Varying an antibody against SarZ, swap by swap

The target is SarZ, an HTH-type transcriptional regulator from Bacilli.

Target sequence: MPNFKDNQPIPLDDHLCFSLYATSRAIQKLYHGGLSECKLTYPQYLVLVALYEHQELTVKKLGALLSLDSGTLTPLLKRLENEGLLTRNRSKSDERVVNVHLTDAGVAKREEANNLPEILVEKSGLSEAEWNQLENLSNKLYENISK

Starting antibody Fv, with heavy (HC) and light (LC) chains each numbered sequentially: VH: DVQLQESGPSLVKPSQTLSLTCSVTGDSVGLGQLSWIRKFPGNRLEYMGYVLYGVLIHYNPSLKSRISITRDTSKNQYYLDLNSVTTEDTATYYCANRRLKYWGQGTLVTVSA VL: DIVLTQSPATLSVTPGNSVSLSCRASQSVDTDVHWYQQKSHESPRLLIKYTEFLVSGIPSRFRGRGRGTRFRLSINSVETEDFGMYFCQQNMELPFTFGGGTKLEIK

Every structure and binding outcome here is a computational prediction, and none comes from an assay.

The first variant pairs HC Gln33Lys with HC His58Tyr, and it is predicted to improve binding by a large margin. In CDR-H1, HC Gln33 has no steady contact, whereas the positively charged lysine forms a salt bridge with the target's Glu135. HC Arg99 gives up that partner and settles against the target's Asn139. In CDR-H2, HC Tyr58 still rests on the target's Glu128 but loses the histidine's hydrogen bonds. The lysine's bridge is a plausible source of the gain, though the swaps cannot be separated. This variant becomes the incumbent, the best design so far.

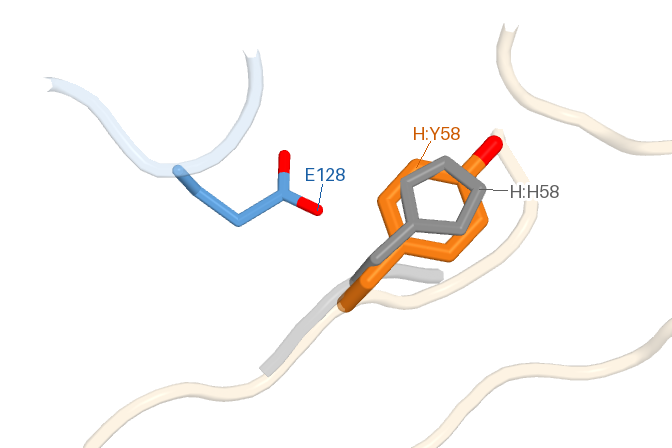
HC His58Tyr beside the target's Glu128, with the old side chain in gray, the new one in orange and the target in blue. Here and below, any dashes link polar atoms that lie close in one sampled model; a bond that most other predictions lack is treated as absent in the text.

HC Leu56Tyr with LC Phe53Tyr is predicted to disfavor binding. HC Leu56 lies against the target's Trp131, and the larger tyrosine also reaches Val121, Ser127, Glu128 and the backbone of Leu126. In CDR-L2, LC Tyr53 turns contact with the target's Asn144 into a hydrogen bond. Yet LC Asn91 loses its backbone hydrogen bond to the target's Asn136, and LC Asp32 no longer nestles against Lys140. Local gains may come at a cost elsewhere, and the incumbent stays.

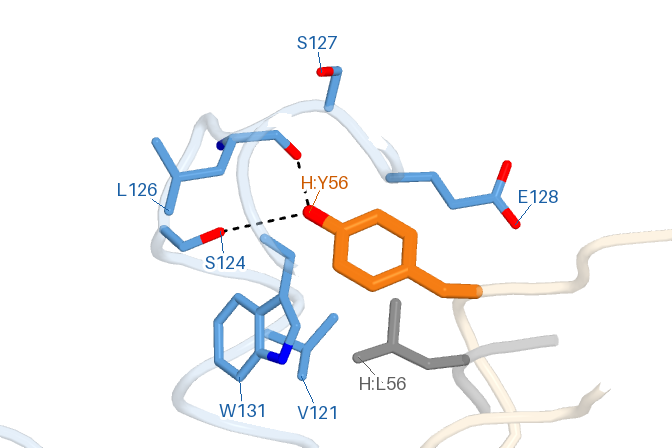
HC Leu56Tyr among the target's Val121, Leu126, Ser127, Glu128 and Trp131.

The variant with HC Tyr53Phe and LC Asp30Ser is modelled to bind about as tightly as the incumbent. Without its hydroxyl, the CDR-H2 ring still covers the target's Pro117 and Val121 and now meets Trp131, all suitable partners for a nonpolar group. In CDR-L1, serine replaces a salt bridge to the target's Lys140 with a hydrogen bond. Either both changes matter little or they cancel, and neither is kept.

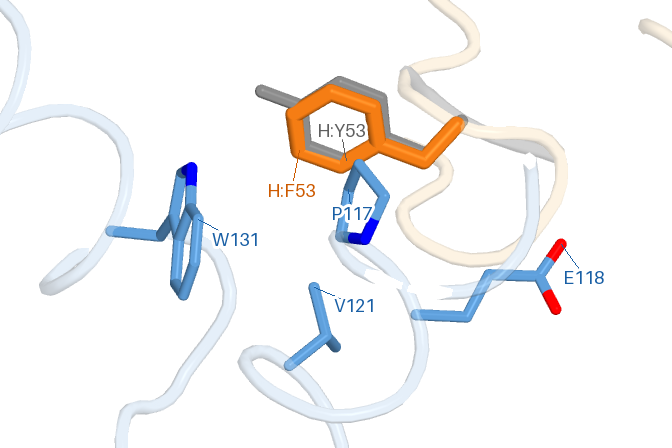
HC Tyr53Phe near the target's Pro117, Val121 and Trp131.

If HC Tyr53Phe is applied with HC Val55Ile, binding is expected to stay flat. The ring remains on the target's Pro117 and Val121, and isoleucine touches the same Glu118 and Val121 as valine. Its extra carbon finds no new partner, and the incumbent holds.

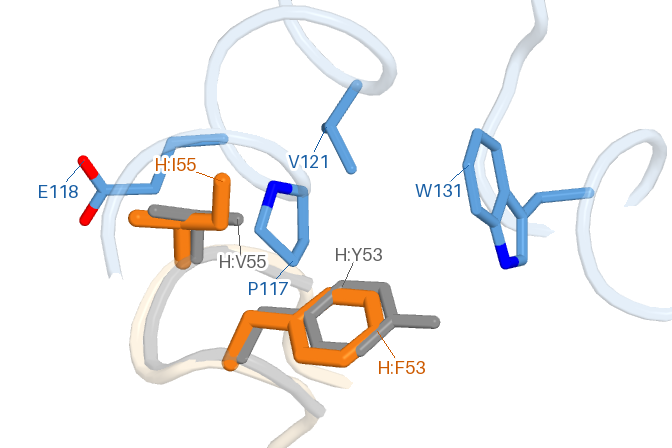
HC Tyr53Phe and HC Val55Ile by the target's Pro117, Glu118, Val121 and Trp131.

Combining HC Tyr53Phe with LC Val29Ile seemingly leaves predicted affinity about the same. The ring again keeps the target's Pro117 and Val121, while LC position 29 makes no lasting contact with either side chain. Such conservative swaps give the target little new to engage, and both are set aside.

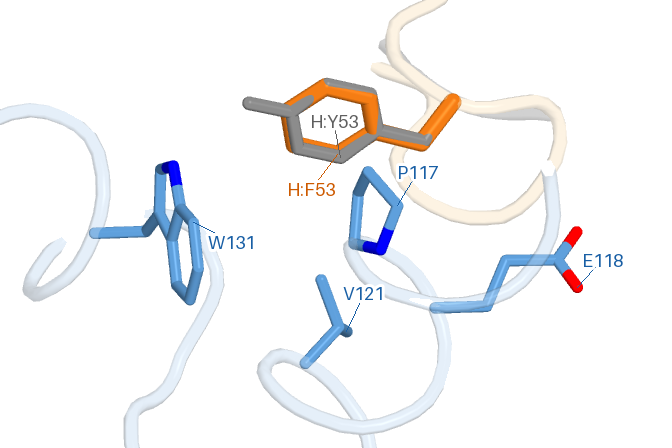
HC Tyr53Phe facing the target's Pro117, Glu118, Val121 and Trp131.

If HC Arg98Ser and LC Asp30Ser are made, the antibody is predicted to bind about equally well. In CDR-H3, the arginine's salt bridge to the target's Glu53 disappears, and the short serine only grazes Glu135. LC Ser30 again trades a salt bridge for a hydrogen bond to the target's Lys140, while HC Arg99 gains a hydrogen bond to Asn139. Neither lost bridge appears essential, but the incumbent is unchanged.

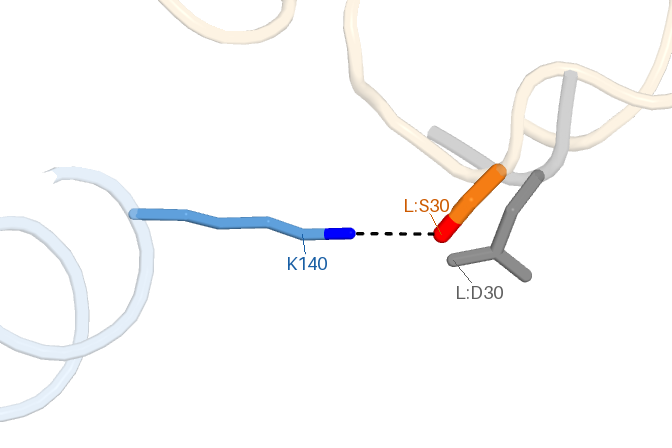
LC Asp30Ser next to the target's Lys140.

LC Met92Gln with LC Phe96Leu probably makes no real difference to modelled binding. Both sit in CDR-L3, where methionine and glutamine alike only brush the target's Asn136. The phenylalanine's faint contact with the target's Asn132 vanishes with leucine. There seems to be little to lose at these positions, and neither swap carries forward.

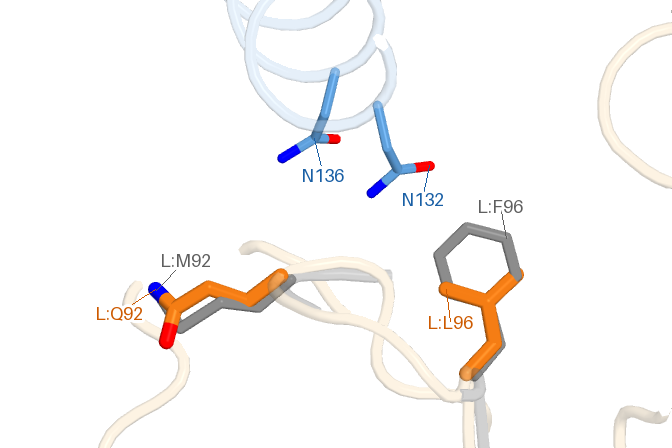
LC Met92Gln and LC Phe96Leu near the target's Asn132 and Asn136.

HC Leu52Asn with LC Phe96Thr has a roughly neutral influence on predicted binding. In CDR-H2, leucine leans on the target's Trp131, which the polar asparagine scarcely reaches, and LC Thr96 makes no steady contact. LC Asp32 and LC Asn91 also lose hydrogen bonds to the target's Asn136. Perhaps in compensation, HC Tyr53 picks up the target's Trp131 and HC Lys33 bonds to Asn132. The incumbent remains.

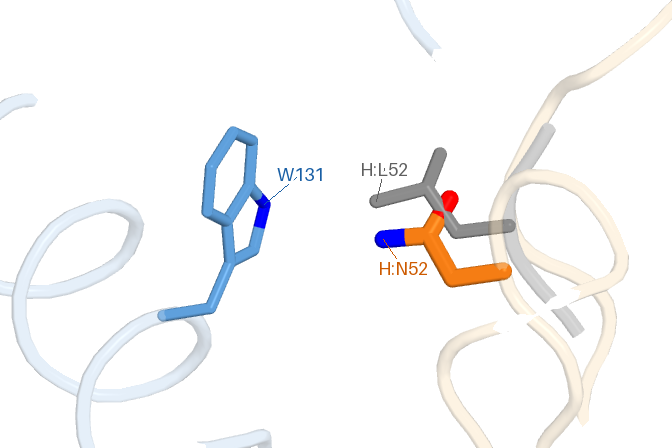
HC Leu52Asn beside the target's Trp131.

The complex carrying HC Asp27Phe and HC Leu56Ile is computed to be about as tight as the incumbent's. In CDR-H1, a backbone hydrogen bond to the target's Gln55 gives way to a ring spread over Tyr52, Glu53 and Gln55. HC Ile56 keeps the target's Trp131 and adds Val121, as suits a similar hydrophobic side chain. The broader contact brings no clear benefit, so both swaps are dropped.

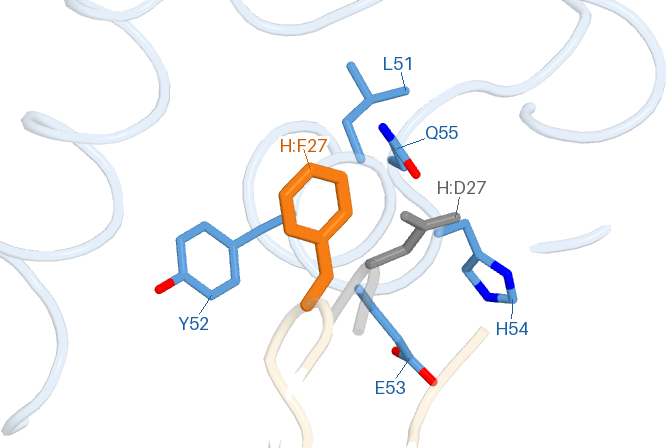
HC Asp27Phe near the target's Tyr52, Glu53 and Gln55, with the old binder laid onto the new pose.

If LC Thr31Asp and LC Phe53Asn are applied, predicted binding goes down. The threonine hardly meets the target's Lys140, while aspartate forms a salt bridge with it. However, LC Asp30 loses its own, so the bridge merely moves. LC Asn53 hydrogen-bonds to the target's Asn144 and Lys147 but abandons the ring's packing against Glu143 and Asn144. Polar bonds may be poor payment for that surface, and the incumbent stands.

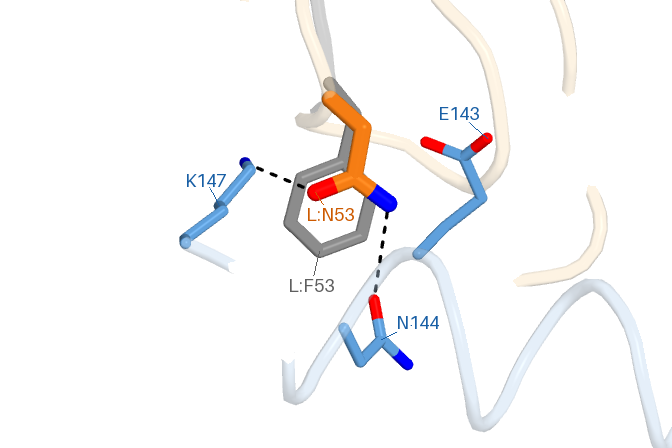
LC Phe53Asn by the target's Glu143, Asn144 and Lys147.

With HC Tyr53Phe, HC Val55Ile and HC Arg98Ser together, predicted affinity is higher. The ring adds the target's Glu118 to Pro117 and Val121, and the isoleucine shifts from Glu118 to Glu122 while holding Val121. HC Ser98 gives up the bridge to the target's Glu53. Nearby, HC Tyr50 gains a hydrogen bond to the target's Glu128 backbone, and HC Leu52 reaches Val121. Each swap has appeared in a neutral variant, so the gain seems to need the combination, perhaps because releasing the arginine lets CDR-H2 seat more closely. This is the new incumbent.

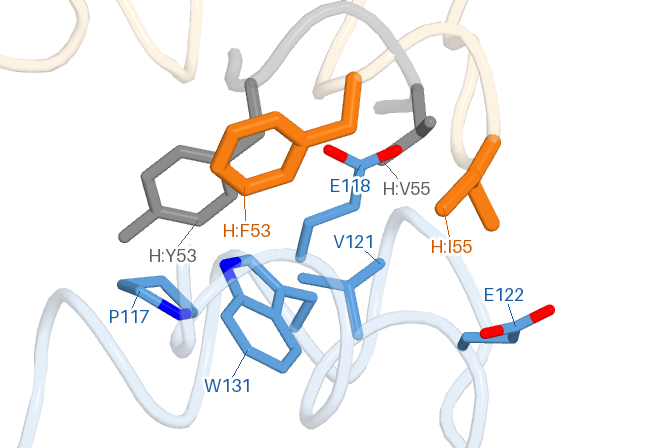
HC Tyr53Phe and HC Val55Ile against the target's Pro117, Glu118, Val121 and Glu122.

If HC Ser98His and LC Asn91Ser are made, the antibody is expected to bind worse. The histidine only skims the target's Glu53, much as serine skims Glu135. In CDR-L3, LC Ser91 keeps a hydrogen bond to the target's Asn136 but loses the backbone bond seen with asparagine. That loss is a possible cause, although a similar one was tolerated alongside HC Leu52Asn. The incumbent is retained.

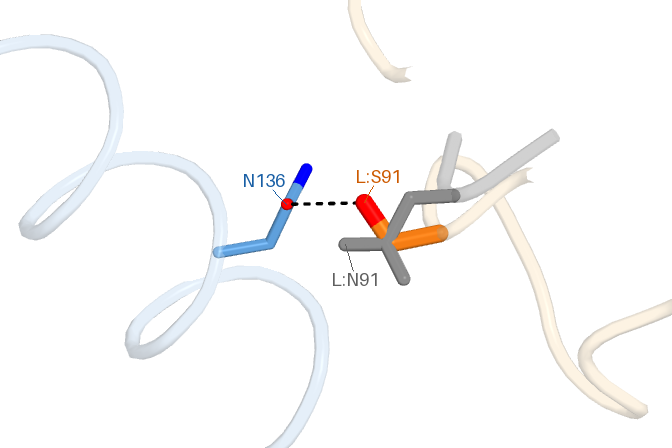
LC Asn91Ser beside the target's Asn136.

HC Asp27Gln with LC Phe53Tyr is predicted to improve binding. HC position 27 is marginal before and after, though glutamine removes a negative charge near the target's Glu53, which HC Val29 now touches. LC Tyr53 keeps a ring on the target's Glu143 and hydrogen-bonds to Asn144, while contact with Lys147 is lost. Since this tyrosine also appeared in a losing variant, either HC Leu56Tyr caused that earlier drop or the effect depends on context. Both swaps join the incumbent.

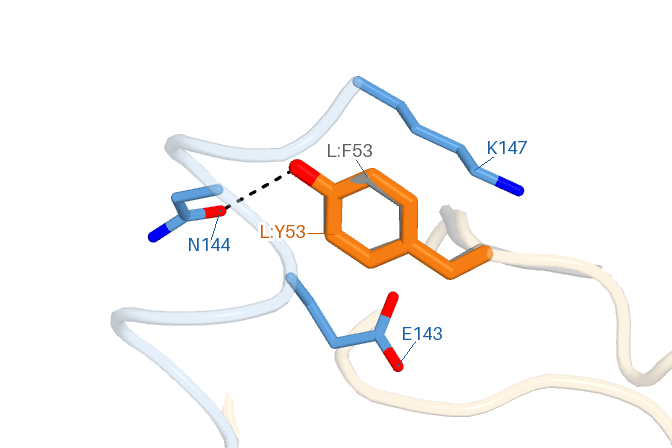
LC Phe53Tyr near the target's Glu143, Asn144 and Lys147.

The trio of HC Ile55Ala, HC Tyr58Thr and LC Leu94Ser is predicted to disfavor binding strongly. Alanine loses the target's Glu122 and hardly reaches Val121. Threonine stays on the target's Glu128 and adds a hydrogen bond, but HC Tyr50 loses its bond to that residue's backbone. In CDR-L3, serine forfeits the leucine's contact with the target's Asn132. All these side chains shrink, suggesting lost packing that new hydrogen bonds cannot replace. The incumbent stays.

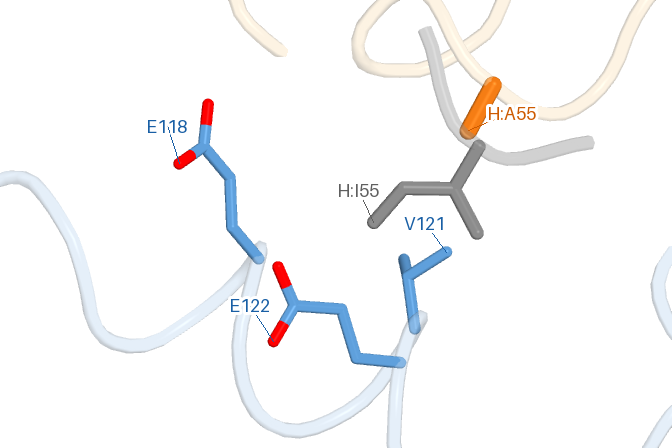
HC Ile55Ala by the target's Glu118, Val121 and Glu122.

The variant with HC Phe53Tyr and LC Asn91Ser is modelled to bind far less tightly than the incumbent. Tyrosine covers the same target residues as phenylalanine, Pro117, Glu118 and Val121, with no hydrogen bond for its hydroxyl. LC Ser91 again lacks the backbone bond to the target's Asn136, and HC Tyr50 stops packing against Glu128. Both variants with this serine lose, which casts suspicion on it, but the contacts do not explain so large a drop. Neither swap is kept.

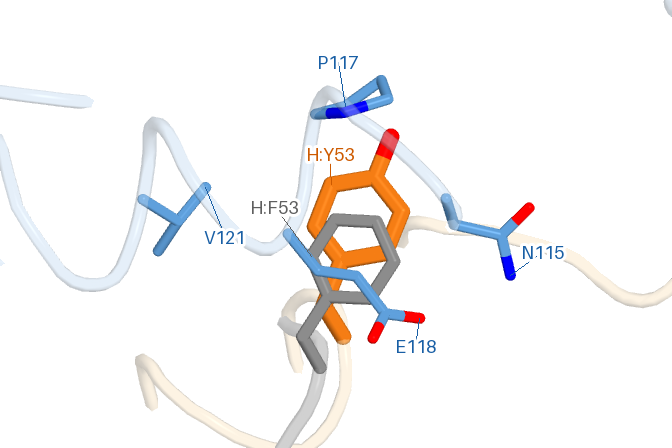
HC Phe53Tyr among the target's Asn115, Pro117, Glu118 and Val121.

The best design overall therefore carries HC Asp27Gln, Gln33Lys, Tyr53Phe, Val55Ile, His58Tyr and Arg98Ser, plus LC Phe53Tyr. It is predicted to bind far better than the start, with a confidently modelled interface.

Final sequence: VH: DVQLQESGPSLVKPSQTLSLTCSVTGQSVGLGKLSWIRKFPGNRLEYMGYVLFGILIYYNPSLKSRISITRDTSKNQYYLDLNSVTTEDTATYYCANSRLKYWGQGTLVTVSA VL: DIVLTQSPATLSVTPGNSVSLSCRASQSVDTDVHWYQQKSHESPRLLIKYTEYLVSGIPSRFRGRGRGTRFRLSINSVETEDFGMYFCQQNMELPFTFGGGTKLEIK

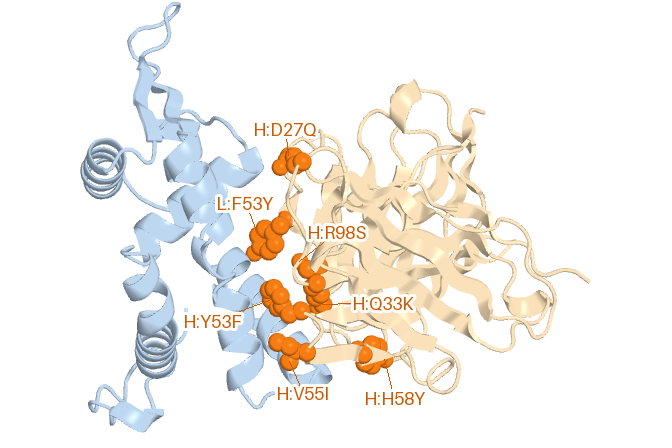
The whole final complex, with the target in pale blue, the binder in pale orange and side chains that differ from the start as orange spheres.

Against SarZ, the predictions favor a hydrophobic CDR-H2, with HC Leu52, Phe53, Ile55 and Leu56 covering the target's Pro117, Val121 and Trp131. Beside it, HC Tyr50 and Tyr58 lie against the target's Glu128. Opposite charges line up around this patch: HC Lys33 meets the target's Glu135, and framework residues HC Arg71 and LC Lys49 meet Glu118 and Glu143, though those framework positions were never varied.

On the light chain, the favored design offers LC Asp30 and Asp32 to the target's Lys140, hydrogen bonds from LC Asp32, Tyr50 and Asn91 to its Asn136, LC Leu94 to its Asn132, and an aromatic ring at LC 53 to its Glu143. HC 98 can be small, and LC 29, 92 and 96 appear tolerant.

Because swaps always came in groups, the cautions are inferences. The predictions argue against shrinking HC 55, HC 58 and LC 94 together, putting serine at LC 91, enlarging HC 56 to tyrosine, or trading the LC 53 ring for asparagine while crowding another acid around the target's Lys140.